# Fitting a minibinder to a CheX-like domain

How can a small protein cover a surface that mixes greasy side chains with amides and charges of both signs? Burying nonpolar groups is generally favorable, but polar groups stripped of water need new partners. This is the problem posed by a largely helical site on the chemotaxis phosphatase CheX-like domain-containing protein from a Planctomycetota bacterium.

Target sequence: MPEPTPDSKNVLHPDATMLARITIDALERTAFVLADPADDPQALPPISTTASIDYSGPCNGGIDLVASAGFGRNLAASLLGCEPSEVSDSTAAEAVRELANIVGGSMILELGGTNCCYSLGLPRTSASPRKNLVESCVLNAEGERLEVHVIAA

Starting minibinder, 69 residues: GKEELIEALEELKKELSEESKKLAEEAIEEVKNKPEEELPLGSYFFPDKDGKLIQLEYSFKFGRIEIIR

Co-folded model of the target and the binder:
């Protein structure tokens, strides 16, 4: 039985389902935050922070992690072992950048397999989500919003 | 900090193929030669003998150094 393959013909690239799974696993592994695809995204808090990371290789592109303010604080608190109320806005943004690095790295490991040559840039905080997204998924992370955007080159 | 990252790279280097050891040596030199502010977090990727990537992921702000296979 043939396995499903990407329609892009010999180019491995991420999609929103892959990145969502990677992100859910990363949150549980690194921060003990439970997340799943949102059933009702409009019920979740509004976005506040964007972390962006870029990759190059067999295909080029990027990932935007777009988070509610509470998500960033909760993530940073978990990583530091402190209370969310102790977390500054800048530290919360740093935590979302940390997650972008983790998600990007896991993507490289999955796409890189036995013969892929991806490289991963450094994450940064962006003023707003990039408009050239091609796919996205909204996650409910214990009541907070995290969107994962696949960005075209 | 940087000393812990260099130690992790040195230990990982012992497990690598000769070709990948050169990549690890380059990473060690980069970490030694740059201030933490220029490399606050990131990842290094090293092929194992079968070509599968091993990742060393770090963050100075959050005190994380992790080897992922």

All structures and outcomes here are computed predictions, with nothing measured experimentally.

The binder meets the site with three strands and a loop. Each trial alters the working design, meaning the best so far, and is compared with it.

## The polar center

Trial 1. Binder Ser59 hydrogen-bonds to target Glu98, and binder Lys61, in the loop, forms a salt bridge with target Glu94. What do S59K and K61H do together?

Prediction: The pair is very harmful. The model cannot place the variant reliably, so its contacts are unknown. Disrupting the links to these glutamates may be responsible, but neither substitution can be blamed alone.

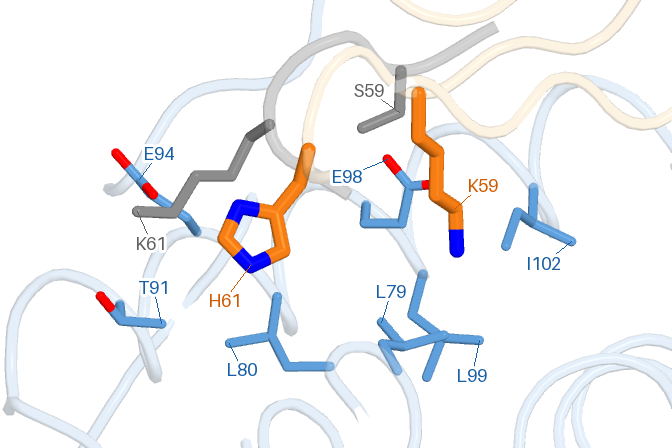
S59K and K61H overlaid on the earlier pose near target Glu94 and Glu98, with old side chains gray, new ones orange and target residues blue. These views use one predicted model apiece and draw its polar contacts as dashes; some don't hold up in repeat predictions, and the text doesn't count them.

Trial 2. Glu57, on the binder's second strand, rests against target Ile102, close to the like charge of target Glu98. How does E57Y fare?

Prediction: The variant is far less likely to bind, by the model. No dependable pose emerges. Tyrosine removes the charge, but its ring may be too bulky here.

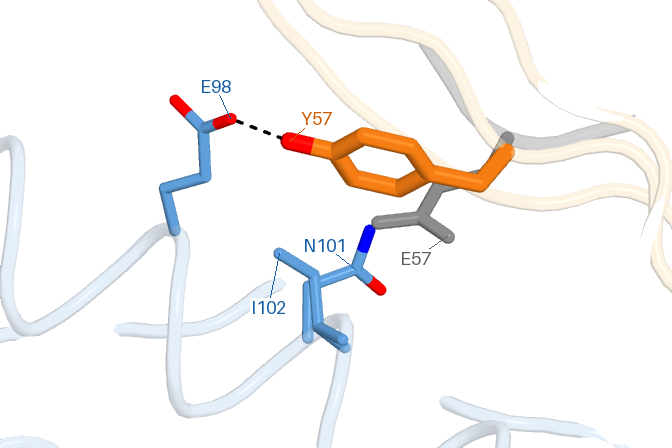
E57Y beside target Glu98, Asn101 and Ile102.

Trial 3. Binder Glu57 therefore still lies by target Glu98 and Ile102. What about E57F, a ring without the hydroxyl?

Prediction: The modelled interaction gets weaker. Phe57 lies against target Glu98, Asn101 and Ile102. Among other shifts, target Asn101 trades its hydrogen bond to the backbone of binder Gly42 for one to binder Ser43. Both aromatic results suggest that a large ring suits this partly polar spot poorly.

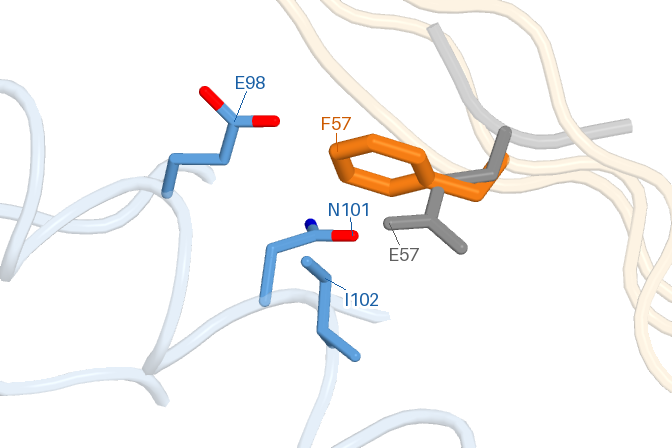
E57F with target Glu98, Asn101 and Ile102.

Trial 4. Ser43, on the binder's first strand, only grazes target Asn101, while binder Glu57 remains beside target Glu98 and Ile102. What follows from combining S43N and E57Q?

Prediction: The design is predicted to bind far better, and both substitutions are carried forward. Asn43 hydrogen-bonds to the backbone and side chain of target Asn101 and touches target Leu120. Gln57 keeps the Ile102 contact and bonds to the Asn101 backbone, and the backbone of binder Tyr58 also bonds to Asn101.

Amides can both donate and accept hydrogen bonds without carrying charge. The gain plausibly reflects this network plus relief of repulsion from Glu98, though the substitutions' shares cannot be separated.

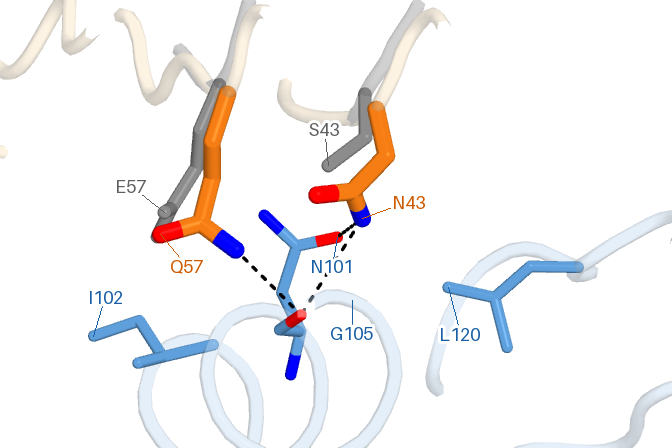
S43N and E57Q around target Asn101, Ile102 and Leu120.

Trial 5. Binder Leu41, on the first strand, leans on target Asn101 and Pro123. What is the effect of L41Q?

Prediction: Computed affinity increases, and L41Q joins the working design. Gln41 retains those contacts and adds a hydrogen bond to target Glu98, against which binder Ser59 now packs. Glutamine seems to cover the same surface while offering the carboxylate a partner.

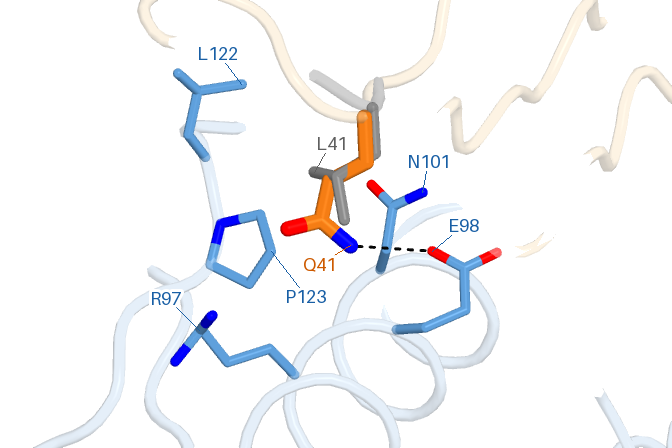
L41Q near target Glu98, Asn101 and Pro123.

## The nonpolar patch and its rim

Trial 6. Binder Pro47, on the first strand, has no lasting contact with the target. What does P47I change?

Prediction: The substitution is harmful. Ile47 only brushes target Thr114, although binder Phe45 gains contact with target Cys116. These contacts do not explain the loss; proline's rigidity may support the binder's local shape.

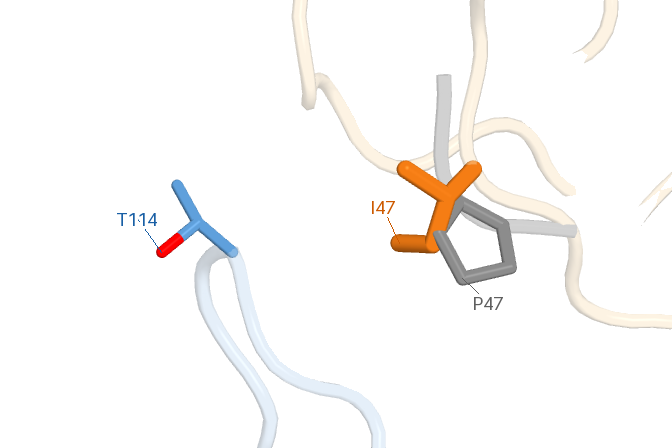
P47I near target Thr114.

Trial 7. Binder Leu53, on the second strand, sits against target Leu109 and Cys116. How does L53N compare?

Prediction: Modelled affinity is about unchanged, and leucine stays. Asn53 makes only glancing contact with target Leu109, Gly113 and Cys116, suggesting that leucine's packing here contributes little.

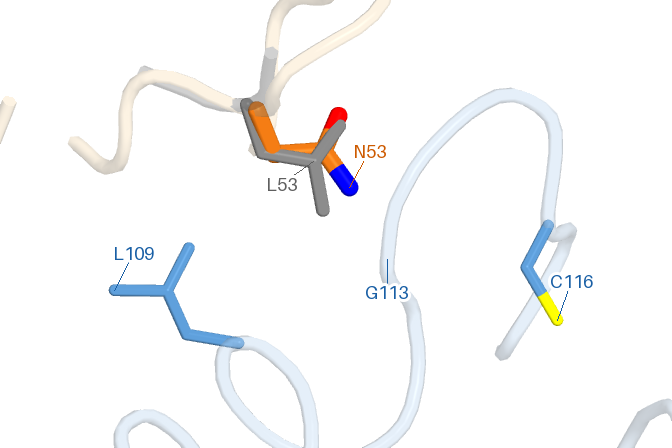
L53N beside target Leu109, Gly113 and Cys116.

Trial 8. The neighboring binder residue, Lys52, scarcely reaches Thr114 in a target loop. What happens with K52Y?

Prediction: The change is harmless but brings no clear gain, so it is not kept. Tyr52 settles against Thr114, and the backbones of binder Gly51 and target Asn115 form a hydrogen bond. Extra contact at this rim appears to be worth little.

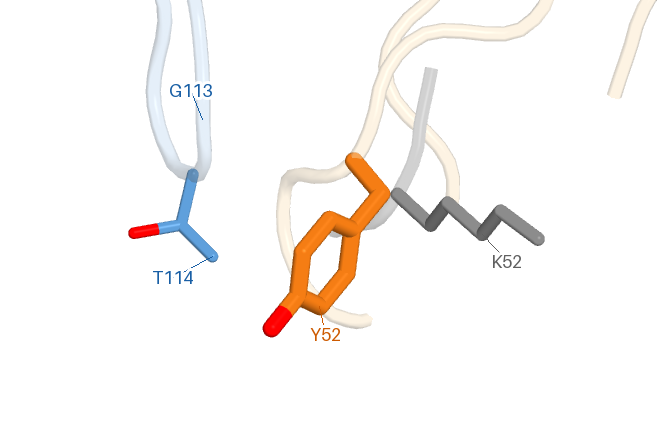
K52Y near target Gly113 and Thr114.

Trial 9. Binder Phe45, on the first strand, covers Gly105, Ile108 and Leu109 on a target helix. What comes of F45L?

Prediction: The variant is predicted to bind worse. Leu45 keeps target Ile108 but exchanges Gly105 and Leu109 for Ser119 and Leu120. Hydrogen bonds rearrange: some form, while binder Asn43 and Tyr58 lose links to target Asn101. Glycine leaves a hollow on a helix surface, which a broad ring probably fills better than leucine does.

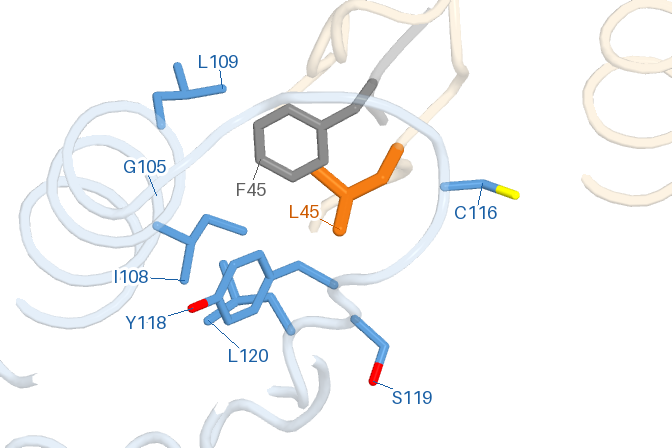
F45L among target Gly105, Ile108, Leu109 and Leu120.

## The two ends of the interface

Trial 10. Phe62, in the binder's loop, nestles among target Leu79, Leu80, Glu94, Ala95 and Glu98. What does F62M do?

Prediction: The modelled interaction gets much weaker. Met62 touches the same residues, and the backbone of binder Gly42 gains a hydrogen bond to target Asn101, so the contacts alone do not explain it. A rigid ring may fill this pocket more snugly than a flexible chain.

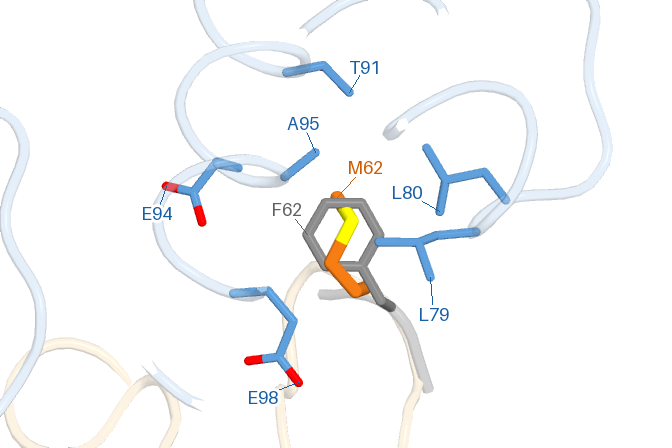
F62M among target Leu79, Leu80, Glu94, Ala95 and Glu98.

Trial 11. At the opposite end, binder Leu53 still contacts target Leu109 and Cys116. How does L53W fare?

Prediction: By the model, binding becomes less likely. Trp53 leaves Leu109 and lies along target Thr114, Asn115 and Cys116. Since asparagine is tolerated with little Leu109 contact, tryptophan's bulk is the likelier problem.

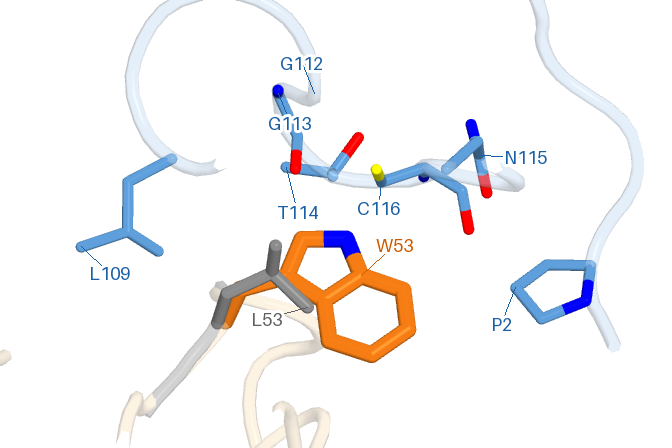
L53W with target Leu109, Thr114, Asn115 and Cys116.

Trial 12. In the working design, binder Lys61 lies against target Glu94. What is the result of reversing its charge with K61E?

Prediction: Expected affinity decreases. Glu61 still touches Glu94, but this brings negative charges together, and their repulsion probably accounts for the loss.

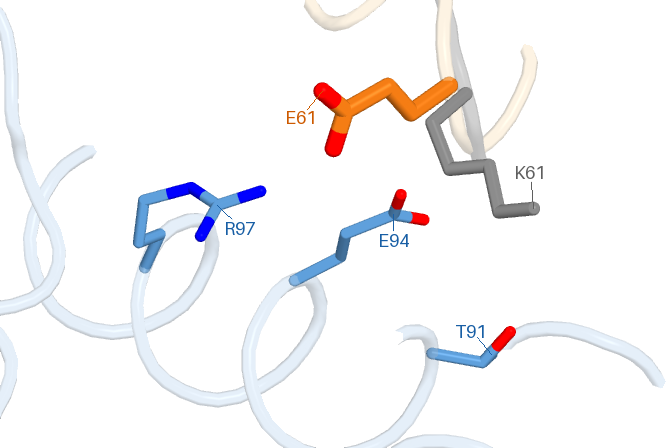
K61E near target Thr91, Glu94 and Arg97.

## The strands along the target helix

Trial 13. Binder Gln55, on the second strand, contacts target Gly105 and Leu109. What happens with Q55A?

Prediction: The substitution is helpful and enters the working design. Ala55 touches only Leu109, but binder Phe45 now reaches target Leu120, and binder Gln57 adds a hydrogen bond to the backbone of target Ile102. A smaller side chain may let its neighbors settle closer to the helix.

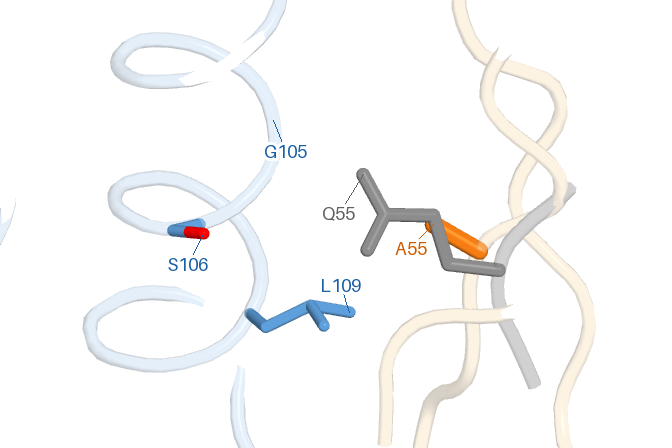
Q55A facing target Gly105, Ser106 and Leu109.

Trial 14. Binder Phe45 now spans target Gly105, Ile108, Leu109 and Leu120. How does the design respond to F45Q?

Prediction: Computed affinity falls sharply. Gln45 touches Ile108 and Leu120 and hydrogen-bonds to the Leu120 backbone, but leaves Gly105 and Leu109. Binder Asn43 swaps its bond to the backbone of target Asn101 for one to target Gly121, and binder Gln57 loses its bond to target Ile102. New hydrogen bonds apparently cannot replace the ring's nonpolar cover.

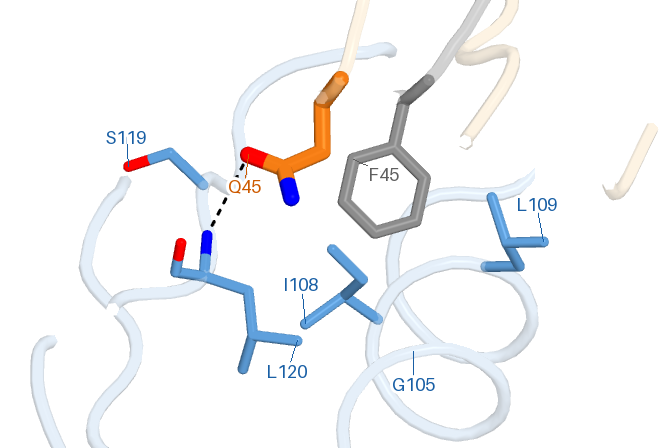
F45Q with target Gly105, Ile108, Leu109 and Leu120.

Trial 15. Binder Ile54, on the second strand, just skims target Leu109. What does I54V do?

Prediction: The variant is expected to bind about as well, and isoleucine is retained. Val54 skims Leu109 too, so the missing carbon probably matters little to the interface.

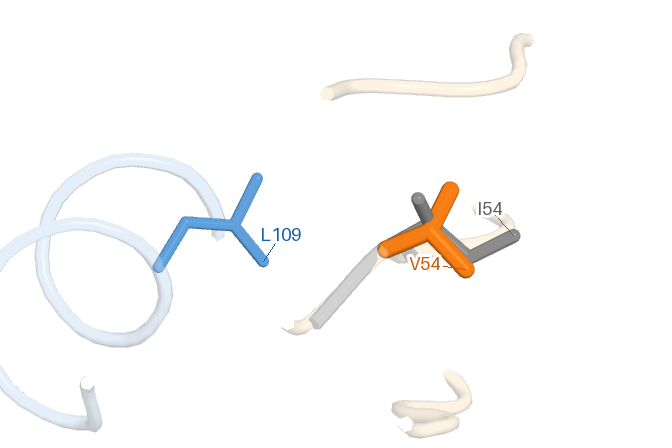
I54V near target Leu109.

Trial 16. Binder Tyr58, on the same strand, hydrogen-bonds through its backbone to target Asn101. What follows from Y58M?

Prediction: The design is predicted to bind far worse. Met58 has no persistent target contact, and binder Gln41 loses its hold on target Glu98, Asn101 and Pro123. Methionine has the same backbone groups, so the effect is probably indirect: the tyrosine ring may brace the binder's strands.

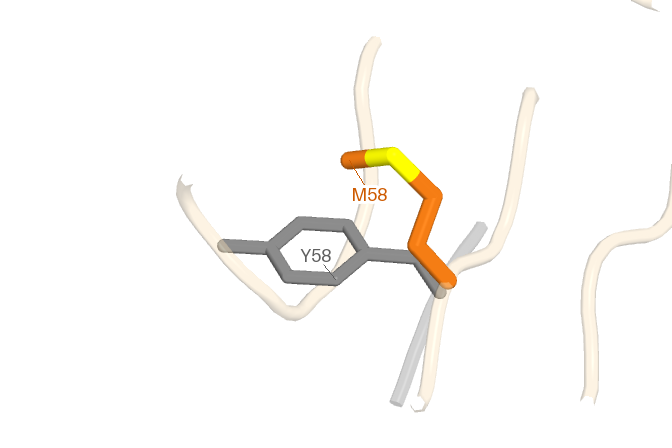
Y58M, with no target residue close enough to be drawn.

Trial 17. Binder Phe45 still rests on target Gly105, Ile108, Leu109 and Leu120. What about F45V?

Prediction: This substitution is strongly harmful. Val45 hardly reaches Ile108 and Leu109, and binder Gln57 loses its hydrogen bond to the backbone of target Asn101. Together with leucine and glutamine, valine suggests that this position needs both size and nonpolar character.

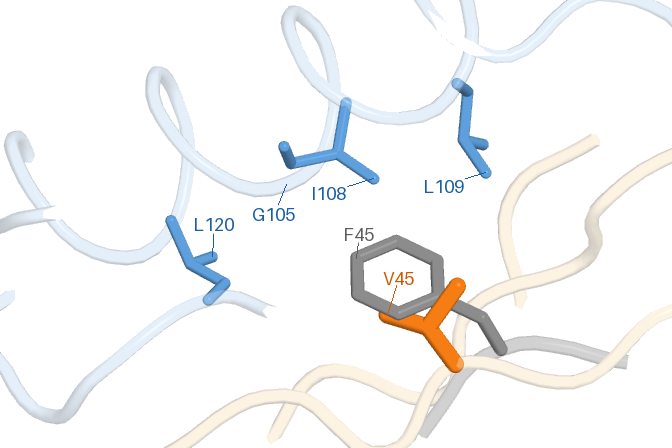
F45V opposite target Gly105, Ile108, Leu109 and Leu120.

## The whole interface

The best design overall comes from trial 13. It carries L41Q, S43N, Q55A and E57Q and is predicted to bind far better than the start, with a confidently modelled interface.

Final sequence: GKEELIEALEELKKELSEESKKLAEEAIEEVKNKPEEELPQGNYFFPDKDGKLIALQYSFKFGRIEIIR

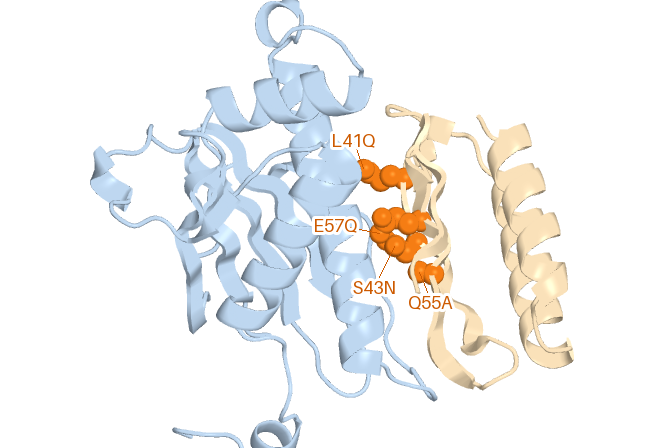
The final complex, with the target pale blue, the binder pale orange and side chains that differ from the start as orange spheres.

At the polar center, the predictions favor neutral amides on the binder: Gln41 toward target Glu98, and Asn43 and Gln57, tested only together, around target Asn101. On either side they favor aromatic rings, with binder Phe45 over target Gly105, Ile108, Leu109 and Leu120, and binder Phe62 in the pocket by target Leu79 and Leu80.

They also favor a small side chain at binder position 55, lysine at 61 opposite target Glu94, and tyrosine at 58, perhaps as internal support. Binder Arg64 and Glu66 form salt bridges with target Glu98 and Arg29, respectively, but no trial tests them. Binder positions 52 to 54 tolerate some change without benefit.

The predictions argue against aromatic rings at binder position 57, tryptophan at 53, negative charge at 61 and isoleucine in place of Pro47, and against giving up the rings at 45, 58 and 62.